Q: The target is a GAF domain-containing protein from Planktothricoides.

Target sequence: MQEITQVFSLILNLERASILFYNQNNSASFCANLYELTPNQHSQGYELSFSDYPKYFQALESEKCMVVYDAKQDPKTTEFTETYLTPLLISSMLDVPIHLKGEIKGVICI

Starting minibinder: QEFHLNQANGKKNPFSLEQIIETAEDFREVVDMYAEIEELAQANSGSGKGKKKIRKKEKKAKKKFKRVAKKFMKKKKELLAAQ

Predicted structure:
């Protein structure tokens, strides 16, 4: 995981890249790795509860690649505004669902 | 509305949005392979046959990862040279 997020960030010159996996009962996602480019730092273990971001996790089930131009305004992602988007100065999101045996089991976030 | 990903040190990504999506989709395929490997590792209590299967899948996933990384590193260099 660590090498994947880092190489992905370096290719696209991105400040952040993360991979999250769903828990067994699909009630939360856990960060397997977050790479932050400027500090050159890996971290892991933070959690996003589906109940805190229901529109986002629902939208991931229907999209091959979730491209969000204005994340503060888009109904799929506006719930991230105070906790994630504003503090990190994030405007757009590109999130790609990870599948195992035809079911969504995670997400790549950039 | 413009699509703005956070870029390191003010440097622009030379890739178009379509190329960024292509990069993300190819990397997602690699991550799907690692998700399968992780599931197998959790289900396997250390049998020799199960460990060999996992190592074989890991080798395939790493080979795919290297091909994807090389593909997009080369494409990035070509786009930067054209600027």
């Amino acid at each position: 995981m660590q090498e994947i997020t880092q190489v992905f960030s370096l290719i696209l010159n991105l400040e952040r890249a993360s991979i999250l996996f769903y828990n067994q009962n699909n009630s939360a996602s856990f960060c397997a790795n977050l790479y932050e480019l400027t500090p050159n730092q890996h971290s892991q273990g933070y959690e996003l509860s589906f109940s805190d971001y229901p529109k986002y996790f629902q939208a991931l089930e229907s999209e091959k690649c979730m491209v969000v131009y204005d994340a503060k305004q888009d109904p799929k992602t506006t719930e991230f505004t105070e906790t994630y988007l504003t503090p990190l100065l994030i405007s757009s999101m590109l999130d790609v669902p990870i599948h195992l045996k035809g079911e969504i089991k995670g997400v790549i976030c950039i | 509305q413009e699509f703005h990903l956070n870029q390191a040190n003010g440097k622009k990504n030379p890739f178009s949005l379509e190329q960024i999506i292509e990069t993300a989709e190819d990397f997602r395929e690699v991550v799907d392979m690692y998700a399968e490997i992780e599931e197998l590792a959790q289900a396997n209590s250390g049998s020799g046959k199960g460990k060999k299967k996992i190592r074989k899948k890991e080798k395939k996933a790493k080979k795919k990862f290297k091909r994807v990384a090389k593909k997009f590193m080369k494409k990035k260099k070509e786009l930067l040279a054209a600027q």

All structures here, and all verdicts on binding, are computed rather than measured. What does R28V+M73F do to the binder?

A: It ranks lower than the starting design, our template. In the binder's first helix, Arg28 lies against target Val96, Pro97, Ile98 and Ile108, whereas the shorter valine reaches only Val96 and Ile108. In the second helix, Phe73 adds target Val7 and Leu10 to methionine's contact with Ile11, apparently without making up the loss.

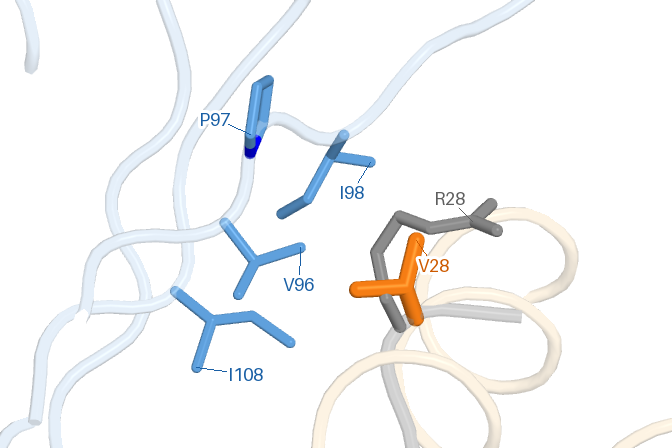
R28V beside target Val96, Pro97, Ile98 and Ile108, with the old side chain gray, the new one orange and target residues blue. In every panel, a dashed line is a polar contact in that particular model; the text counts only contacts that most of the models share.

Q: What about Q7V+R28V?

A: The predicted effect is negative. Binder Val7, in the opening loop, rests on target Asn13, which glutamine only grazes, but Val28 retains just target Ile108. Both variants so far share R28V, suggesting that arginine's long hydrocarbon stem is useful on this nonpolar patch.

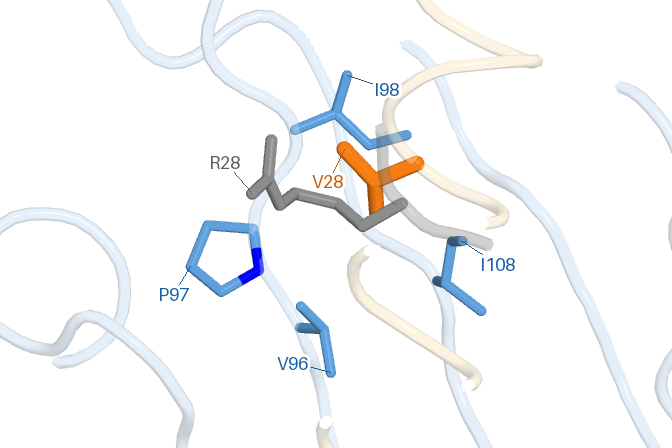
R28V with target Val96, Pro97, Ile98 and Ile108.

Q: How does Q7L+E36D fare?

A: It ranks about level with the template. Leucine settles against target Asn13 as nearby hydrogen bonds rearrange. Binder Asp36 keeps glutamate's charge and its contact with target Leu100, so the extra length seems dispensable.

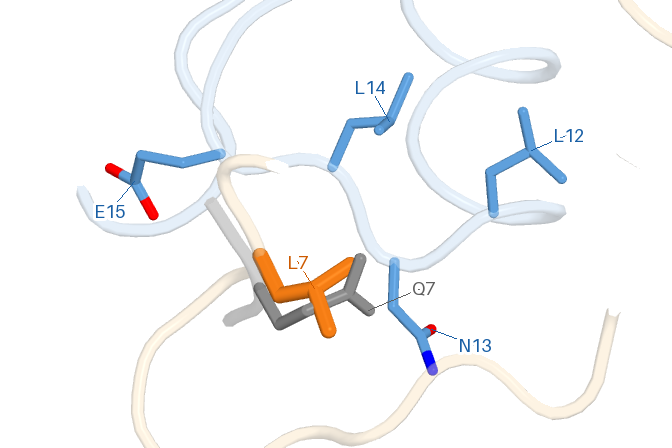
Q7L beside target Leu12, Asn13, Leu14 and Glu15.

Q: And Q1N+Q7D+A69N?

A: This comes out behind in the prediction. Shortening the binder's first residue loosens its contact with target Tyr69, Asp7 only brushes target Asn13, and binder Lys11 loses its backbone hydrogen bond to that residue. Binder Asn69 meets target Val7, though a polar amide may gain little from it.

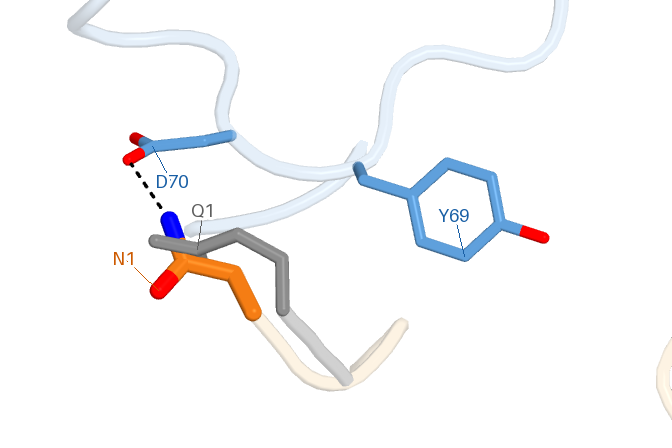
Q1N near target Tyr69 and Asp70.

Q: What happens with E2R+F65M+K76L?

A: The combination is expected to hurt. Binder position 2 stays peripheral, and Met65 covers target Glu3, Ile4 and Val7 as phenylalanine does. The likeliest cost is losing binder Lys76, whose amino group donates hydrogen bonds to the backbone of target Leu10 and Ile11. Leucine's side chain cannot do that.

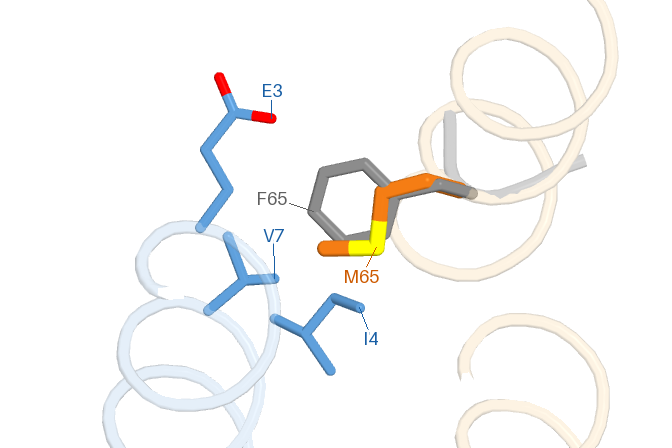
F65M against target Glu3, Ile4 and Val7.

Q: How about A8E+K11H+F65L?

A: The predicted effect is neutral. Binder Glu8 preserves alanine's main-chain pairing with target Asn13 and its contact with Leu37, although positions 8 and 11 each give up a hydrogen bond to that asparagine. Binder Leu65 holds target Glu3 and Ile4 but misses Val7. Together these losses appear tolerable.

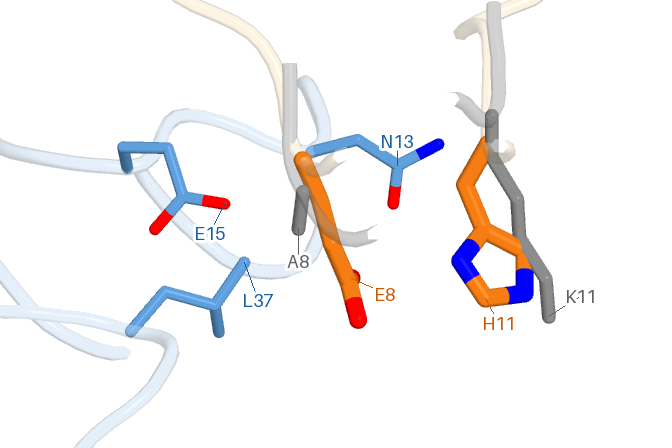
A8E and K11H near target Asn13, Glu15 and Leu37.

Q: What does L5F+R28V give?

A: It ranks far lower. In the binder's loop, Leu5 touches target Leu14 and Ile110, while the bulkier phenylalanine keeps only Leu14. Val28 loses target Val96 and Pro97, and binder Asp32 no longer bonds to the backbone of target His99. The drop exceeds those of the earlier R28V variants, so the ring may fit poorly.

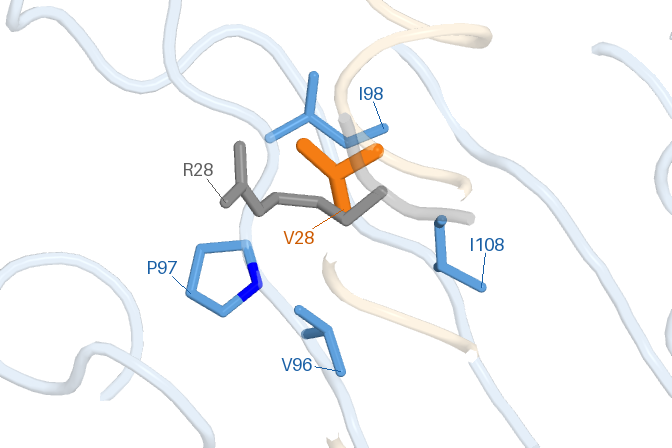
R28V alongside target Val96, Pro97, Ile98 and Ile108.

Q: And V31N+K76S?

A: The predicted effect is strongly negative. No reliable bound arrangement emerges, so only the old contacts offer clues. Binder Val31 sits among target Ile4, Ile19, Phe21, Ile98 and Ile108, where burying an amide is probably costly. Serine is also likely too short for the hydrogen bonds that binder Lys76 makes.

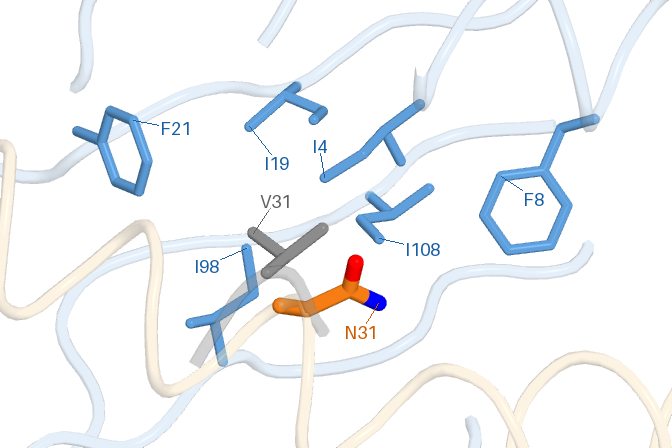
V31N with target Ile4, Phe8, Ile19, Phe21, Ile98 and Ile108.

Q: Where does A24H+E25K+K76L land?

A: Far behind in the prediction, again without a trustworthy placement. Binder Ala24 faces target Phe8, where histidine may not fit. E25K reverses a charge at the rim near target Lys64, and K76L removes a hydrogen-bond donor. Any of the three could contribute.

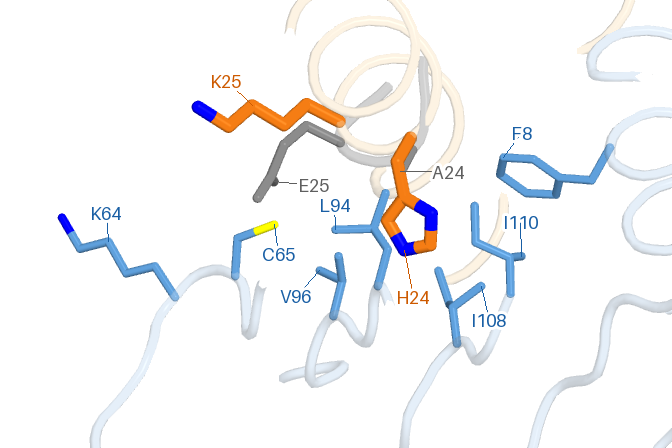
A24H and E25K near target Phe8, Lys64, Cys65 and Val96.

Q: What of F15L+A35T?

A: The pair ranks lower. Binder Phe15 covers target Ile11 and Leu12 from the loop, and leucine hardly reaches them. Thr35 trades alanine's contact with target Phe21 for Ile98, Leu100 and Lys105, while binder Val31 also leaves Phe21. The lost hydrophobic packing may outweigh a new salt bridge from binder Glu39 to target Lys105.

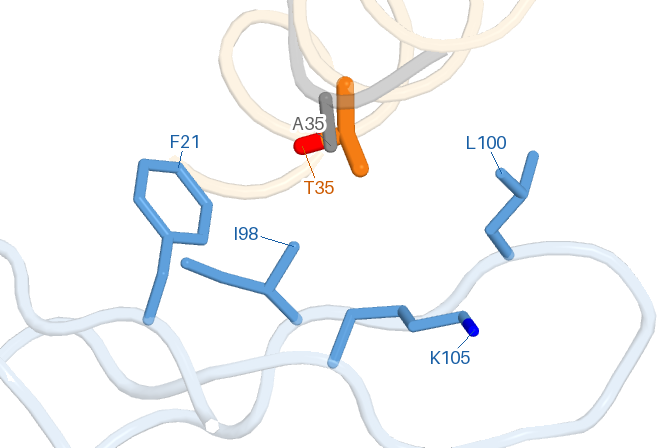
A35T among target Phe21, Ile98, Leu100 and Lys105.

Q: How does F3D+Q7N+F65Y compare?

A: It is expected to hurt badly. Binder Phe3 spans target Val67, Val68, Tyr69, Ser92, Met93 and Leu94, a largely nonpolar surface ill suited to aspartate. Neither Asp3 nor Asn7 keeps a stable contact, and binder His4 and Asn6 lose backbone hydrogen bonds. Tyr65 retains phenylalanine's partners, which points to a loosened loop as the cause.

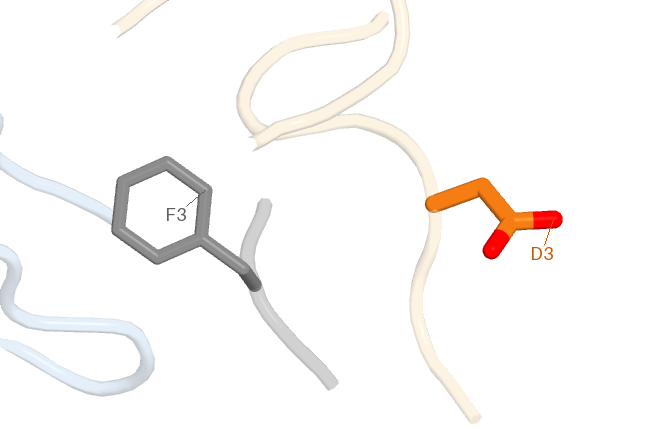
F3D with the old binder laid onto the new pose, and no target residue near enough to draw.

Q: And E2R+F27L+R28Y?

A: This variant ranks much lower. Binder Phe27 contacts target Ile4, Val7, Phe8 and Ile11, but leucine keeps only Phe8. Tyr28 hydrogen-bonds to target His99 yet abandons arginine's whole patch. With binder position 2 still marginal, thinner packing along the first helix is the probable explanation.

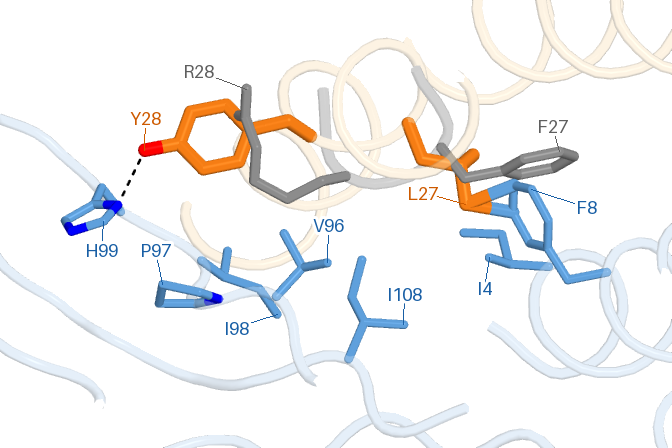
R28Y and F27L with target Ile4, Phe8, Val96, Ile98 and His99.

Q: What does F15L+L17A do?

A: Its predicted effect is large and negative. Binder Leu15 keeps target Leu12 but loses Ile11, and trimming Leu17 to alanine gives up target Val67. Both mutations remove hydrophobic bulk where the loop meets the first helix, which seems to need it.

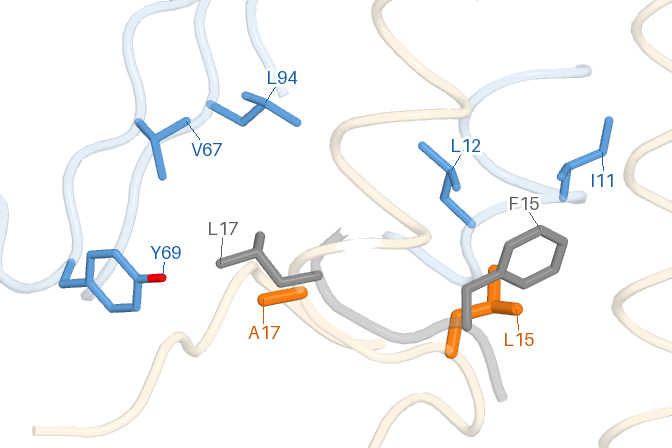
F15L and L17A near target Ile11, Leu12, Val67, Tyr69 and Leu94.

Q: How about F3M+K11S+E25R?

A: The ranking is essentially unchanged. Binder Met3 keeps all of phenylalanine's partners except target Met93, suggesting that a large nonpolar side chain suffices without a ring. Ser11 loses the backbone hydrogen bond to target Asn13, and Arg25 stays at the fringe.

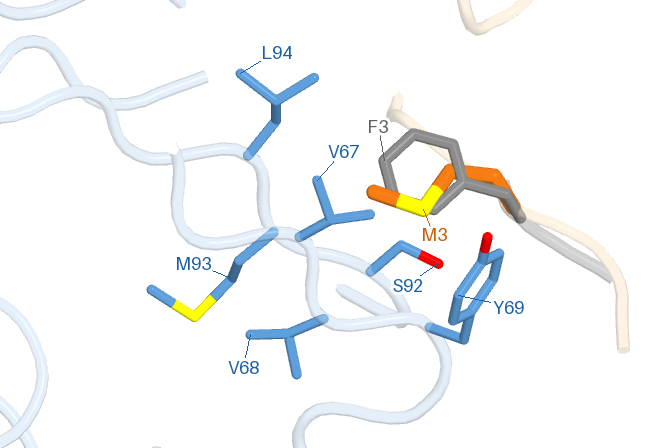
F3M against target Val67, Val68, Tyr69, Ser92, Met93 and Leu94.

Q: What about A24T+A35L?

A: It comes out ahead in the prediction. Both first-helix positions keep their partner and gain another: Thr24 adds target Val96 to Phe8, and Leu35 adds target Leu100 to Phe21. They plausibly fill space left by the alanines, though neither can be credited alone. This variant becomes the template.

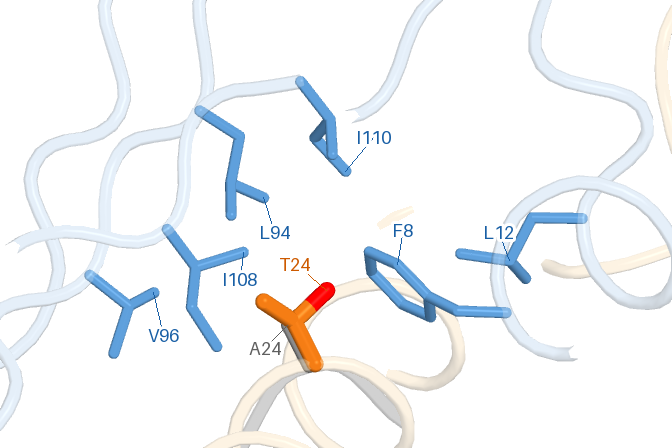
A24T among target Phe8, Leu12, Leu94, Val96, Ile108 and Ile110.

Q: And Q7N+T23I+D32E on that template?

A: It is expected to make little difference. Binder Asn7 gains hydrogen bonds to the backbone of target Leu12 and Asn13, while others in the loop disappear. Ile23 keeps target Phe8 and swaps Leu12 for Ile11, and Glu32 preserves aspartate's bond to target His99. Gains and losses seem to cancel.

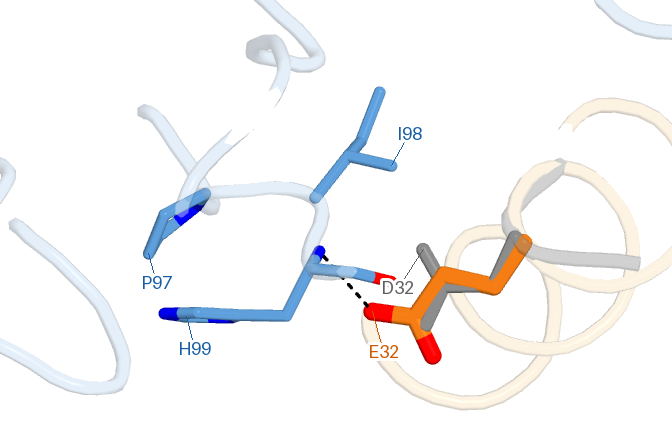
D32E beside target Pro97, Ile98 and His99.

Q: How does Q7I+T24S fare?

A: It roughly ties with the template in the prediction. Binder Ser24 holds target Phe8 but, lacking threonine's methyl group, loses Val96. Binder Ile7 leans on target Asn13 and the loop gains backbone hydrogen bonds, which may compensate.

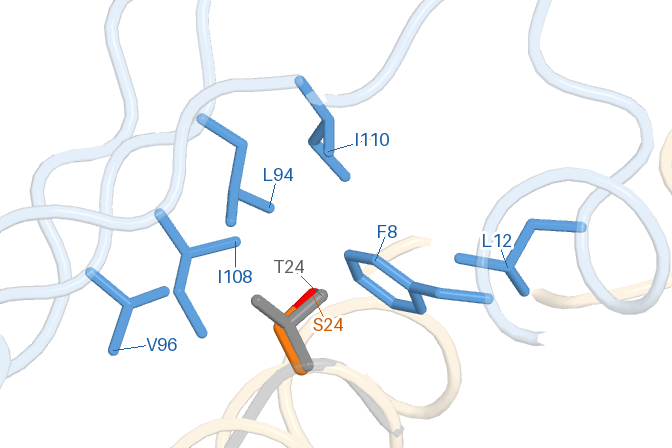
T24S with target Phe8, Leu94 and Val96.

Q: What happens with H4K+Q7V+M73F?

A: The predicted effect is positive. Binder Lys4 keeps a backbone hydrogen bond to target Ser92 and now rests against Ser91, while binder Val7 contacts target Asn13. Phe73 spreads over target Val7, Leu10 and Ile11, where methionine meets only Ile11. Broader packing may be the reason, though no mutation is isolated. Q7V and M73F each fall behind when paired with R28V, which further implicates the loss of arginine. All three mutations join the template.

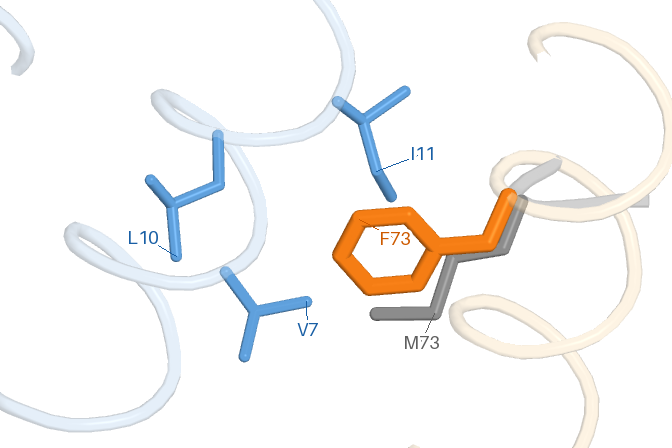
M73F against target Val7, Leu10 and Ile11.

Q: And K4S+T24V?

A: It ranks far lower. Binder Ser4 still bonds to target Ser92 but loses Ser91. In this template Thr24 touches target Phe8, Leu94 and Val96, whereas valine keeps only Val96. Since valine and threonine are similar in size and the loop gains hydrogen bonds, the contacts do not fully explain so large a drop.

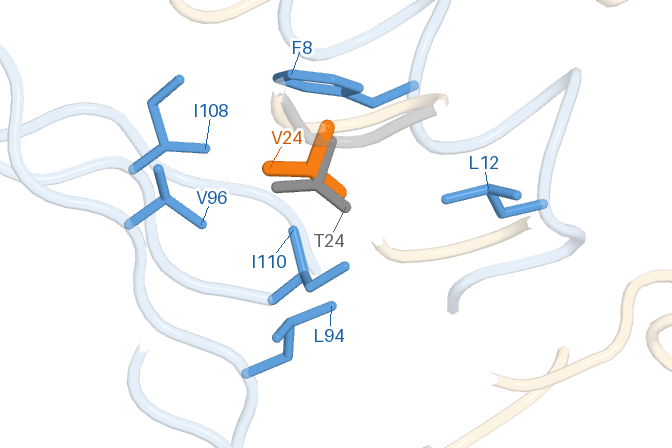
T24V near target Phe8, Leu94 and Val96.

Q: Which design is best overall?

A: The one carrying H4K+Q7V+A24T+A35L+M73F, which ranks far higher than the start and has a confidently predicted interface.

Its sequence: QEFKLNVANGKKNPFSLEQIIETTEDFREVVDMYLEIEELAQANSGSGKGKKKIRKKEKKAKKKFKRVAKKFFKKKKELLAAQ

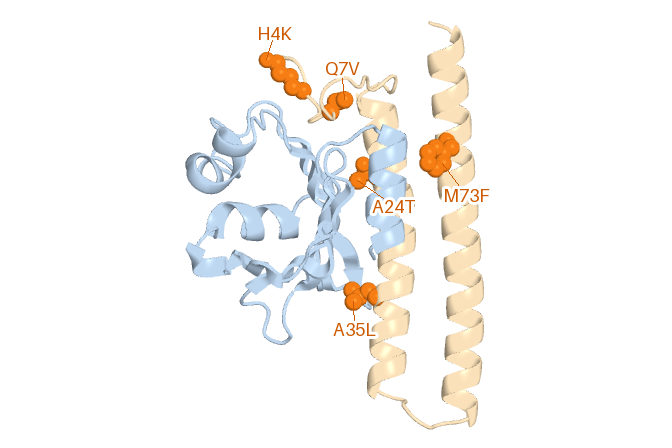
The final complex, with the target pale blue, the binder pale orange and side chains that differ from the start as orange spheres.

Q: What does this target want from a binder?

A: The predictions favor broad hydrophobic coverage edged by hydrogen bonds to the target's backbone. In the binder's loop, that means phenylalanine or methionine at 3, leucine at 5 and phenylalanine at 15, with main-chain bonds to target Asn13, Glu15 and Ser92. Binder positions 7 and 11 accept varied side chains.

Along the binder's first helix, they favor Leu17, a small residue such as threonine or serine at 24, aromatic Phe27, long Arg28, and nonpolar Val31 and Leu35. Either acidic residue at 32 can bond to target His99. In the second helix, Phe73 covers target Val7, Leu10 and Ile11, while binder Lys76 bonds to the backbone there.

The changes to avoid are polar residues at binder positions 3 and 31, smaller ones at 15, 17, 27 and 28, a ring at 5 or 28, histidine or valine at 24, and the loss of Lys76. Each warning is an inference from variants carrying several mutations.